User: How can a small protein grip a site that combines an exposed strand, aromatic side chains and scattered charges? The target is a thioesterase domain-containing protein from Alphaproteobacteria, and the binder is an 88-residue minibinder.

Target sequence: MAFSSRYEITVEWGDCDPAGIVYYPSYFRWCDQATYRLFLAAGLKRDDVSSGQWKEGTPLVRAECSFRRPSQHGEKLTIESQVARFGGSSFSISHIFRDAAGEVAAEGSETRIWARKDGDARSLKSVPIPDEVRRRLGG

Starting binder: VTVRLEFDRNERAAAPVRLEDGRFMPNTTVQEFGFDGKATVTVTVSREDLRATGRDRVRLHFRIDILDADYNRLRTIEFTRTVDADDN

Folding the sequences together gives this model.
Amino acid sequence: MAFSSRYEITVEWGDCDPAGIVYYPSYFRWCDQATYRLFLAAGLKRDDVSSGQWKEGTPLVRAECSFRRPSQHGEKLTIESQVARFGGSSFSISHIFRDAAGEVAAEGSETRIWARKDGDARSLKSVPIPDEVRRRLGG
Amino acid sequence: VTVRLEFDRNERAAAPVRLEDGRFMPNTTVQEFGFDGKATVTVTVSREDLRATGRDRVRLHFRIDILDADYNRLRTIEFTRTVDADDN
């Protein structure tokens, strides 16, 4: 059974278009935040995220979201997140958005790679996912 | 129906789809980010969802927003497309 995390949000006016329903980019922003929270819950620590001390990162190569019904200002959404698939360097994260009745409002998926930044290289280089990371995320 | 647009990999893209009367239209948005610095957004409305409208021909309004990495809107591309809900 893969490790999973929950991220609960309340839809705020800043998340919405002028008609009061969720503005679509908000779902992708929430997927990004949910991935970060999944890593934290699995104990994948970052000592200084803002300073750029991180030698390895997980750049995005694919982000998908299927929008089934609109969500309105004031609604609560629960995002269930887990790694759905591991490759050698790549992994896919599932994000399921559920409303208060438990029905799916949106289905998100992100594909990321484990990559290393090199101070002499301007591009990222994919590297195998560390065994410890695989264990903590349920691989 | 599938619509595709290229953008910069450091940007983000999302595309609400609406019926001609403004109502929400279910869809799937896929962003793919290349190491060549390019990205694509693909917006798909499935035939099943088109048929669920109850119309033989469906007029769709696409609004593709391109945003920066902090999700501030940079530019918007809008257009309308009429599609046949039945299999030809």

Reply: It has to satisfy backbone hydrogen bonds and cover greasy surfaces without stranding charges away from water. All structures and outcomes here are computed, with no binding measured. Binder residues 27 to 33 run along the target's strand from Val61 to Phe67, while other binder residues cover the helical patch of Tyr24, Pro25 and Phe28. Each variant is compared with the template, the best design so far.

User: What does A13V/Y71Q do? Binder Ala13 grazes target Phe28, and binder Tyr71 rests on target Pro25, Phe28 and Arg29.

Reply: The predicted effect is strongly negative, with no reliable binding arrangement. Losing an aromatic cover for the helix is a plausible cause, though the larger valine could also contribute.

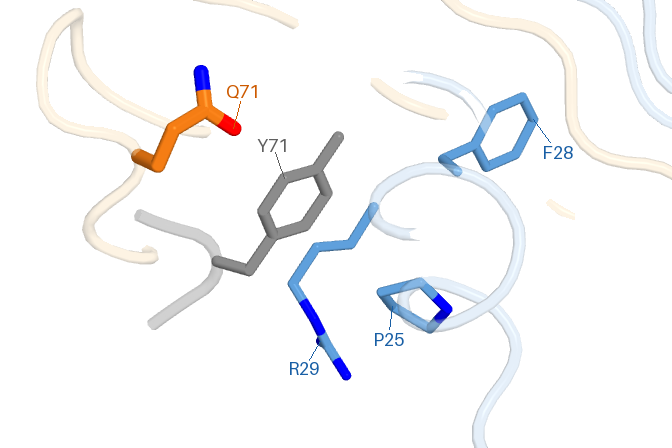
Y71Q, laid onto the template's pose, by target Pro25, Phe28 and Arg29, with the old side chain gray, the new orange and the target blue. These views use one predicted model apiece and draw its polar contacts as dashes; the text follows the consensus of the predictions, so the two can differ.

User: And F33Y/L67K? Binder Phe33 lies against target Leu60 and Val61, pairing with the latter's backbone. Binder Leu67 touches target Tyr23 and Pro25.

Reply: This variant underperforms badly in silico and finds no convincing placement. Both edits bring polar groups to nonpolar contacts, so either could be responsible.

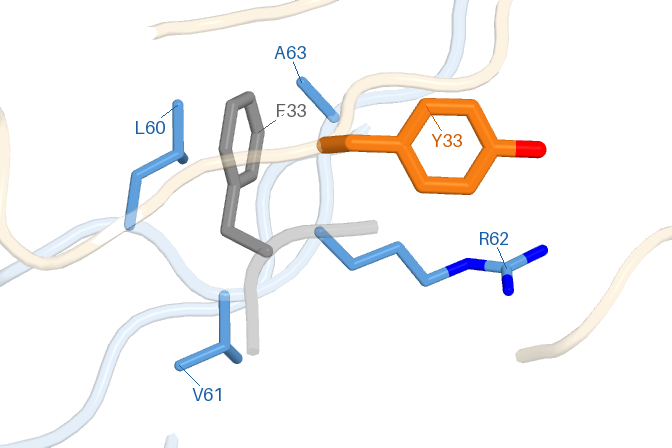
F33Y, laid onto the template's pose, beside target Leu60 to Ala63.

User: A15L/F33E changes that same phenylalanine, along with binder Ala15, which brushes target Tyr24. What happens?

Reply: It is predicted to be highly deleterious, and the docking is uncertain. A carboxylate probably suits the target's leucine and valine poorly, but the effect of A15L cannot be separated out.

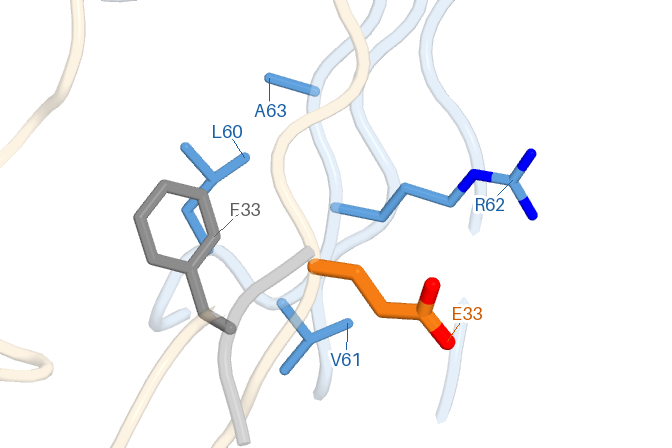
F33E beside target Leu60 to Ala63.

User: What about T28I? Binder Thr28 touches target Glu64 and Ser66 and hydrogen-bonds to the serine.

Reply: It is predicted to be neutral, so the template stays. Isoleucine keeps both packing contacts without the hydrogen bond, and binder Asn27 loses its bond to target Tyr24. A branched, strand-friendly shape may matter more here than the hydroxyl.

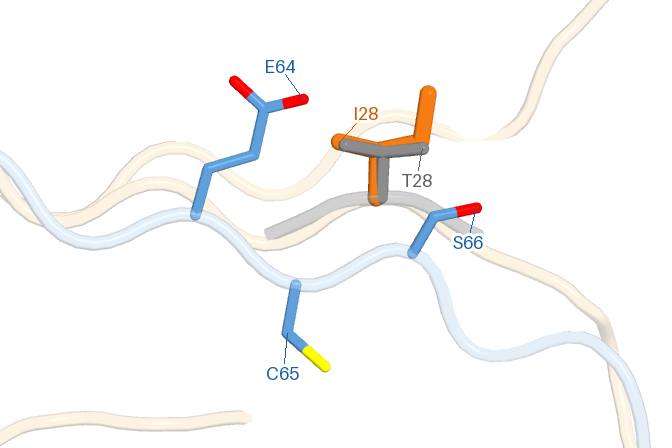
T28I beside target Glu64, Cys65 and Ser66.

User: Binder Ala14 sits against target Tyr24, Pro25 and Phe28. How does A14W fare?

Reply: It is predicted to weaken binding. Tryptophan reaches target Cys65 and Phe67 too, but binder Asn27 loses its bond to target Tyr24, and binder Thr29 leaves target Phe28. The large ring seems to gain its contacts by crowding its neighbours.

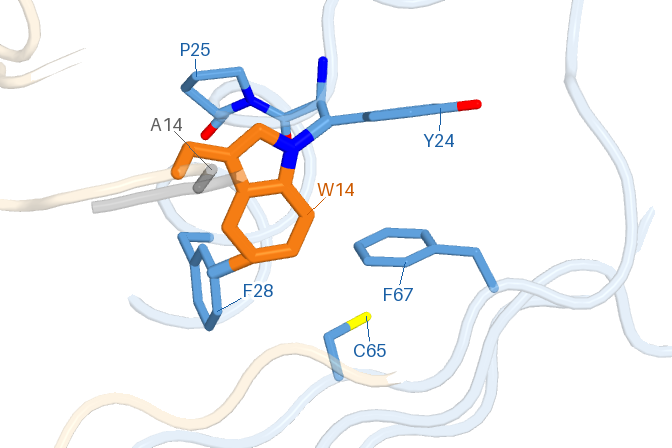
A14W among target Tyr24, Pro25, Phe28, Cys65 and Phe67.

User: What of L67M, at the leucine touching target Tyr23 and Pro25?

Reply: The prediction is essentially unchanged, and leucine stays. Methionine touches only the proline, and the salt bridge from binder Asp49 to target Arg68 disappears. Another nonpolar chain of similar size appears sufficient.

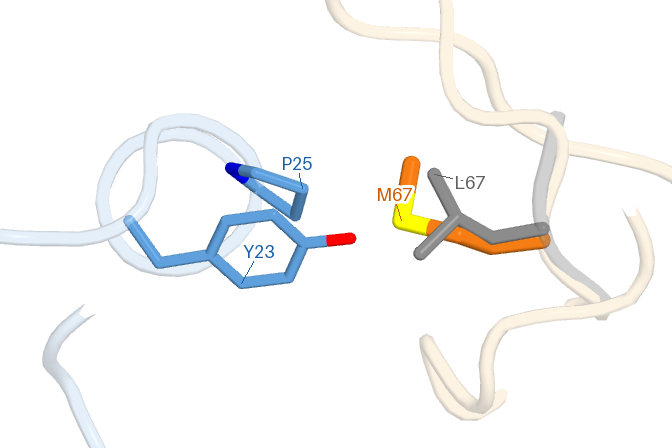
L67M beside target Tyr23 and Pro25.

User: And F33Y/R73Q? Binder Phe33 covers target Leu60 and Val61, while binder Arg73 only skims target Tyr23.

Reply: It performs on a par with the template in silico and is not adopted. Tyrosine preserves the packing and backbone bond, and glutamine remains peripheral. Since tyrosine is tolerated here, L67K becomes the likelier culprit in F33Y/L67K.

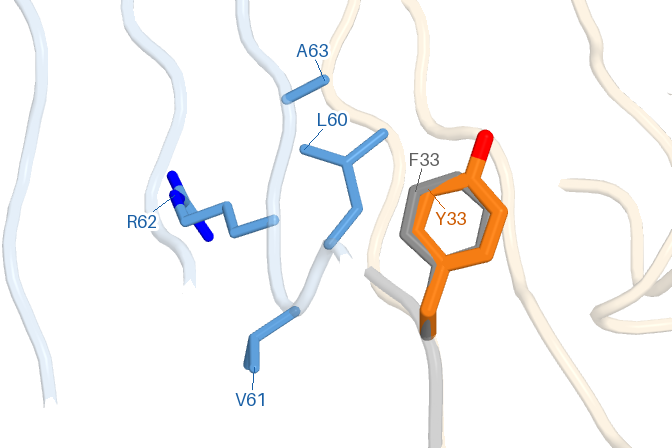
F33Y beside target Leu60 to Ala63.

User: Binder Asn27 hydrogen-bonds to target Tyr24 and pairs with the backbone of target Phe67. What does N27H do?

Reply: It outperforms in silico and becomes the template. Histidine keeps both bonds and adds packing against both aromatic rings, which probably explains the gain. Elsewhere, binder Tyr71 gains a hydrogen bond to target Asp32, while binder Ala14 and Thr29 slip off target Phe28, and binder Phe24 off target Tyr24.

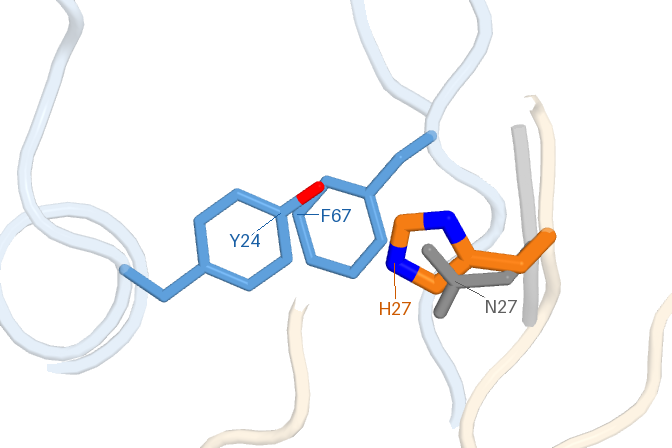
N27H with target Tyr24 and Phe67.

User: How about P16A/F24L? Binder Pro16 touches target Tyr24, and binder Phe24 spans target Phe67, Arg68, Arg69 and Pro70.

Reply: The predicted effect is sharply negative, leaving no trustworthy model of the complex. Leucine may cover that loop less well, and removing proline may loosen the binder's strand, but this variant cannot distinguish them.

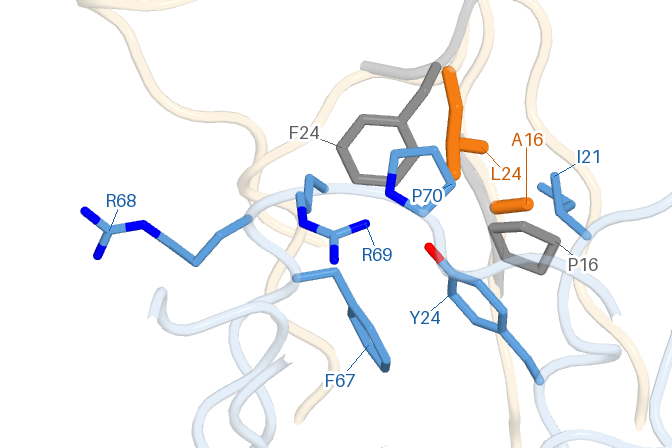
F24L and P16A, laid onto the template's pose, near target Tyr24 and Phe67 to Pro70.

User: F24R/Q31W changes the same phenylalanine, plus binder Gln31, which pairs with the backbone of target Ala63. What is predicted?

Reply: Binding is predicted to weaken greatly. Arginine leaves the loop for target Ile21, Tyr24 and a salt bridge with Asp17. Tryptophan keeps the backbone bond and packs against target Phe28 and Ala63. Meanwhile, binder His27 and Tyr71 lose side-chain hydrogen bonds. Uncovering the loop may outweigh the new contacts, though tryptophan's bulk could also hurt.

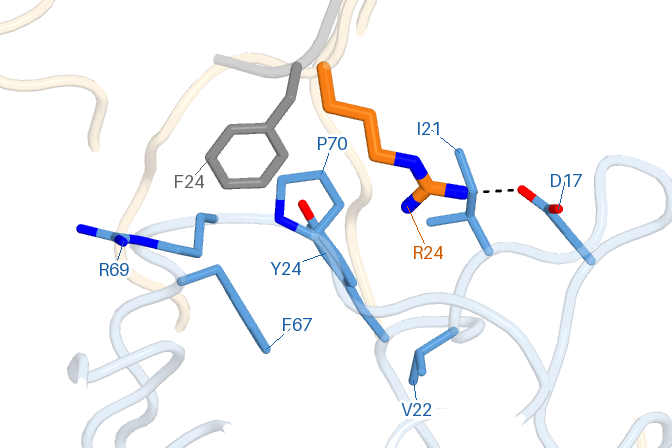
F24R with target Asp17, Ile21, Tyr24, Phe67, Arg69 and Pro70.

User: And F24L alone, at that contact with target Phe67 to Pro70?

Reply: It underperforms in silico, though less severely than P16A/F24L. Leucine touches target Tyr24, Phe67, Arg69 and Pro70 but misses Arg68, and binder Tyr71 loses its bond to target Asp32. A broad, flat ring seems to fit this loop better.

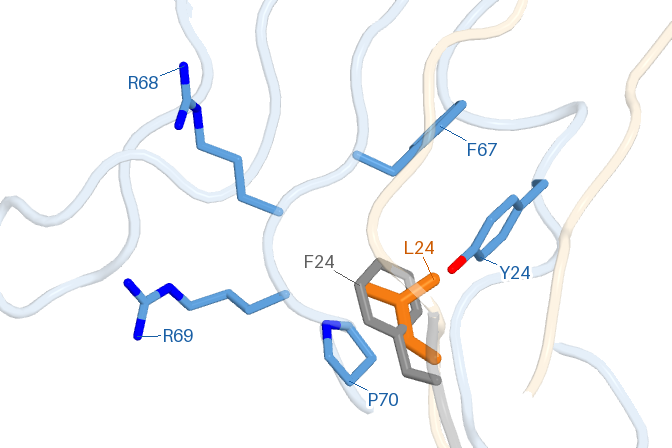
F24L with target Tyr24 and Phe67 to Pro70.

User: What about P16A/M25S? Binder Pro16 rests on target Tyr24, and binder Met25 has no lasting target contact.

Reply: The pair is predicted to be beneficial and is carried forward as the template. Alanine still touches target Tyr24, and serine makes no stable contact. Binder Ala14 and Thr29 regain target Phe28, and binder Asp65 bonds to target Tyr23, although binder His27 and Tyr71 lose their side-chain hydrogen bonds. The binder may settle differently on the helix, but neither edit can be credited alone.

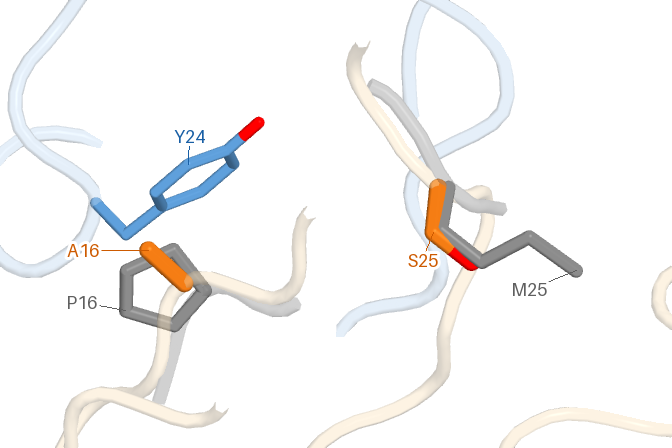
P16A and M25S, with target Tyr24.

User: Binder Leu67 now touches just target Pro25. What does L67R do?

Reply: It is predicted to be strongly deleterious. Arginine touches both target Tyr23 and Pro25, so lost contacts do not explain it. Given the lysine and methionine variants, the likely cost is a positive charge on a nonpolar patch.

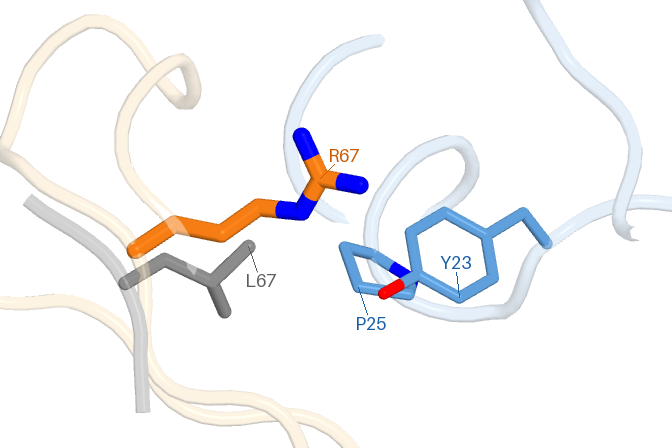
L67R beside target Tyr23 and Pro25.

User: And P26Y/H27I? Binder Pro26 grazes target Phe67 and Arg68, while binder His27 packs against target Tyr24 and Phe67.

Reply: The predicted effect is negative. Tyrosine lies on target Ser66, Phe67 and Arg68, and isoleucine keeps histidine's contacts. However, binder Phe24 loses target Arg68 and Arg69, and binder Ala14 loses target Tyr24. Either edit may have reshaped the loop that positions the phenylalanine.

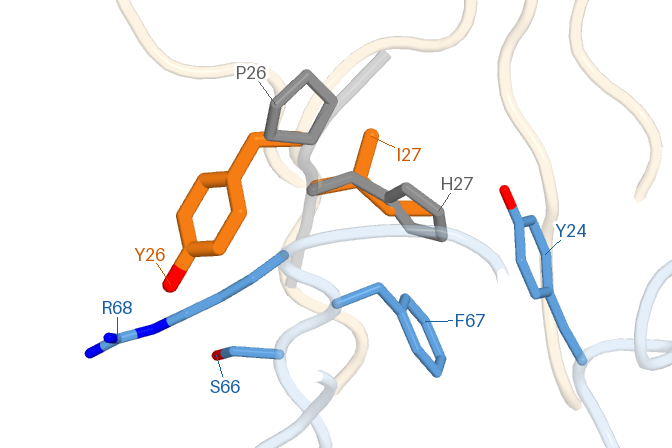
H27I and P26Y with target Tyr24, Ser66, Phe67 and Arg68.

User: How does T28D/D84P compare? Binder Thr28 meets target Glu64 and Ser66, and binder Asp84 makes no persistent target contact.

Reply: This variant underperforms in silico. Aspartate keeps the bond to target Ser66 but loses target Glu64, perhaps through charge repulsion. Proline also makes no persistent contact, but could disturb its own strand, so the cause remains ambiguous.

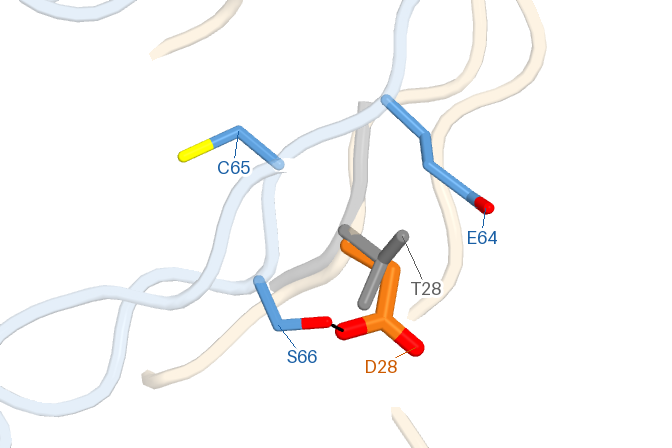
T28D beside target Glu64, Cys65 and Ser66.

User: What happens with E32K/F33W? Binder Glu32 lies against target Arg62, and binder Phe33 against target Leu60 and Val61.

Reply: Predicted binding weakens drastically, and no dependable pose emerges. Lysine would face a like charge, and tryptophan may be too large. Either could disrupt this end of the strand pairing.

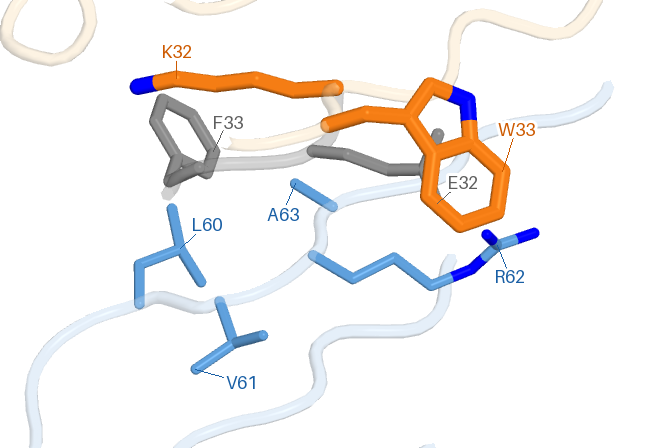
F33W and E32K, laid onto the template's pose, beside target Leu60 to Ala63.

User: What of A15P, where the binder's alanine only brushes target Tyr24?

Reply: It is predicted to be deleterious. Proline remains marginal to the interface, while binder Thr29 loses target Phe28 and binder Tyr71 regains its bond to target Asp32. Proline lacks a backbone NH and may distort the strand carrying binder Ala14 and Ala16.

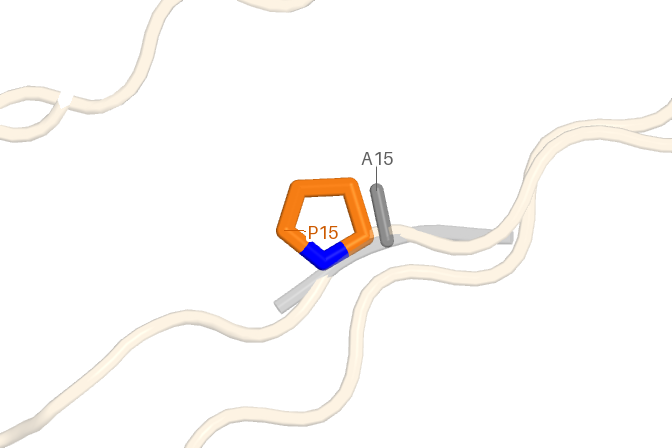
A15P, with no target residue close enough to be drawn.

User: Binder Arg12 makes only glancing contact with target Leu60. What does R12E do?

Reply: The predicted effect is large and negative. Glutamate has no stable target contact, and binder Tyr71 comes off target Phe28. These small changes hardly explain the drop, so the charge reversal may act through the binder's fold or longer-range electrostatics.

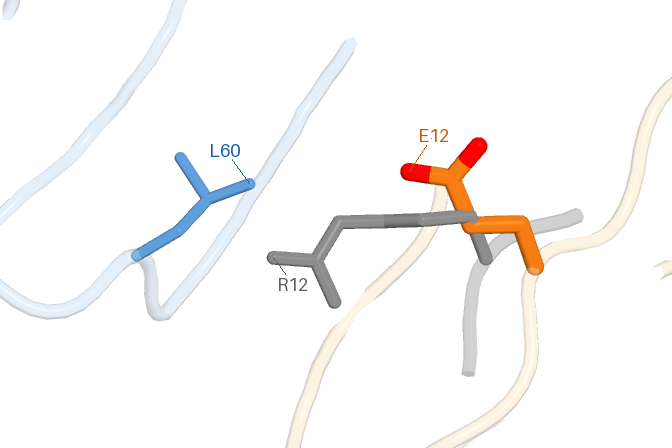
R12E near target Leu60.

User: And Q31M, at the glutamine paired with the backbone of target Ala63?

Reply: It is predicted to be neutral and is not kept. Methionine retains the backbone bond and adds contact with target Phe28, suggesting that this position contributes mainly through its backbone.

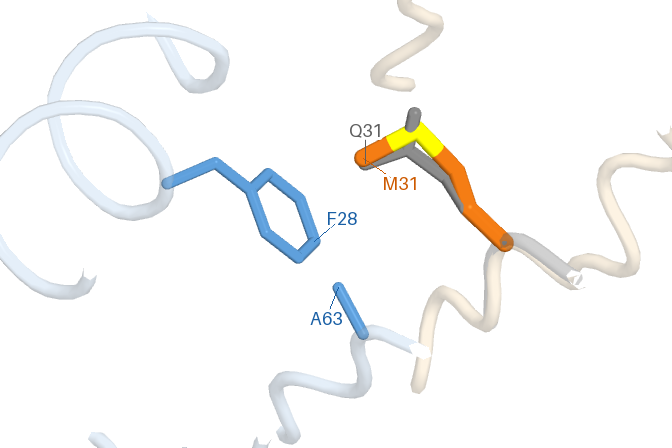
Q31M with target Phe28 and Ala63.

User: Which design comes out best overall?

Reply: The one carrying P16A/M25S/N27H, which far outperforms the start in silico and has a confidently predicted interface.

Final binder: VTVRLEFDRNERAAAAVRLEDGRFSPHTTVQEFGFDGKATVTVTVSREDLRATGRDRVRLHFRIDILDADYNRLRTIEFTRTVDADDN

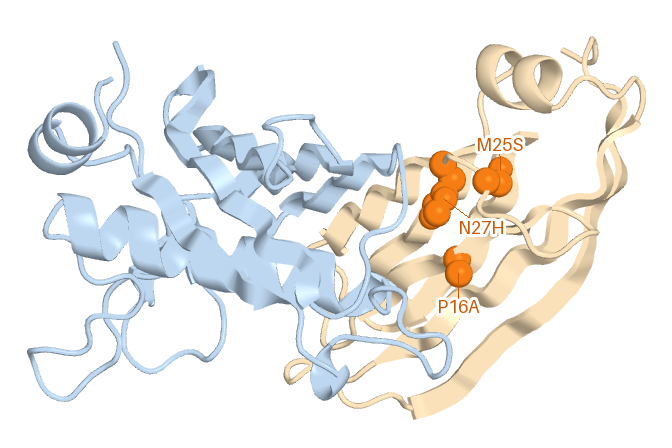
The final complex, with the target pale blue, the binder pale orange and side chains that differ from the start as orange spheres.

User: So what does this target want from a binder?

Reply: The predictions favor a strand whose backbone, at binder positions 27, 29, 31 and 33, pairs with target Phe67, Cys65, Ala63 and Val61. Along it, they favor histidine at binder position 27 against target Tyr24 and Phe67, threonine or isoleucine at 28, and phenylalanine or tyrosine at 33.

Around that strand, they favor phenylalanine at binder position 24 for the target's loop, small alanine at 14, and leucine or methionine at 67 over target Pro25. Alanine at 16 and serine at 25 are supported as a pair. Binder Tyr71 and Glu32 seem worth keeping, though neither is edited alone.

They argue against tryptophan at binder position 14, proline at 15, positive charge at 67 and reversing the charge of binder Arg12. Acidic residues at binder positions 28 and 33 are also suspect, on evidence from paired edits. Extra contacts alone are a poor guide, since several variants gain them and are still predicted to bind more weakly.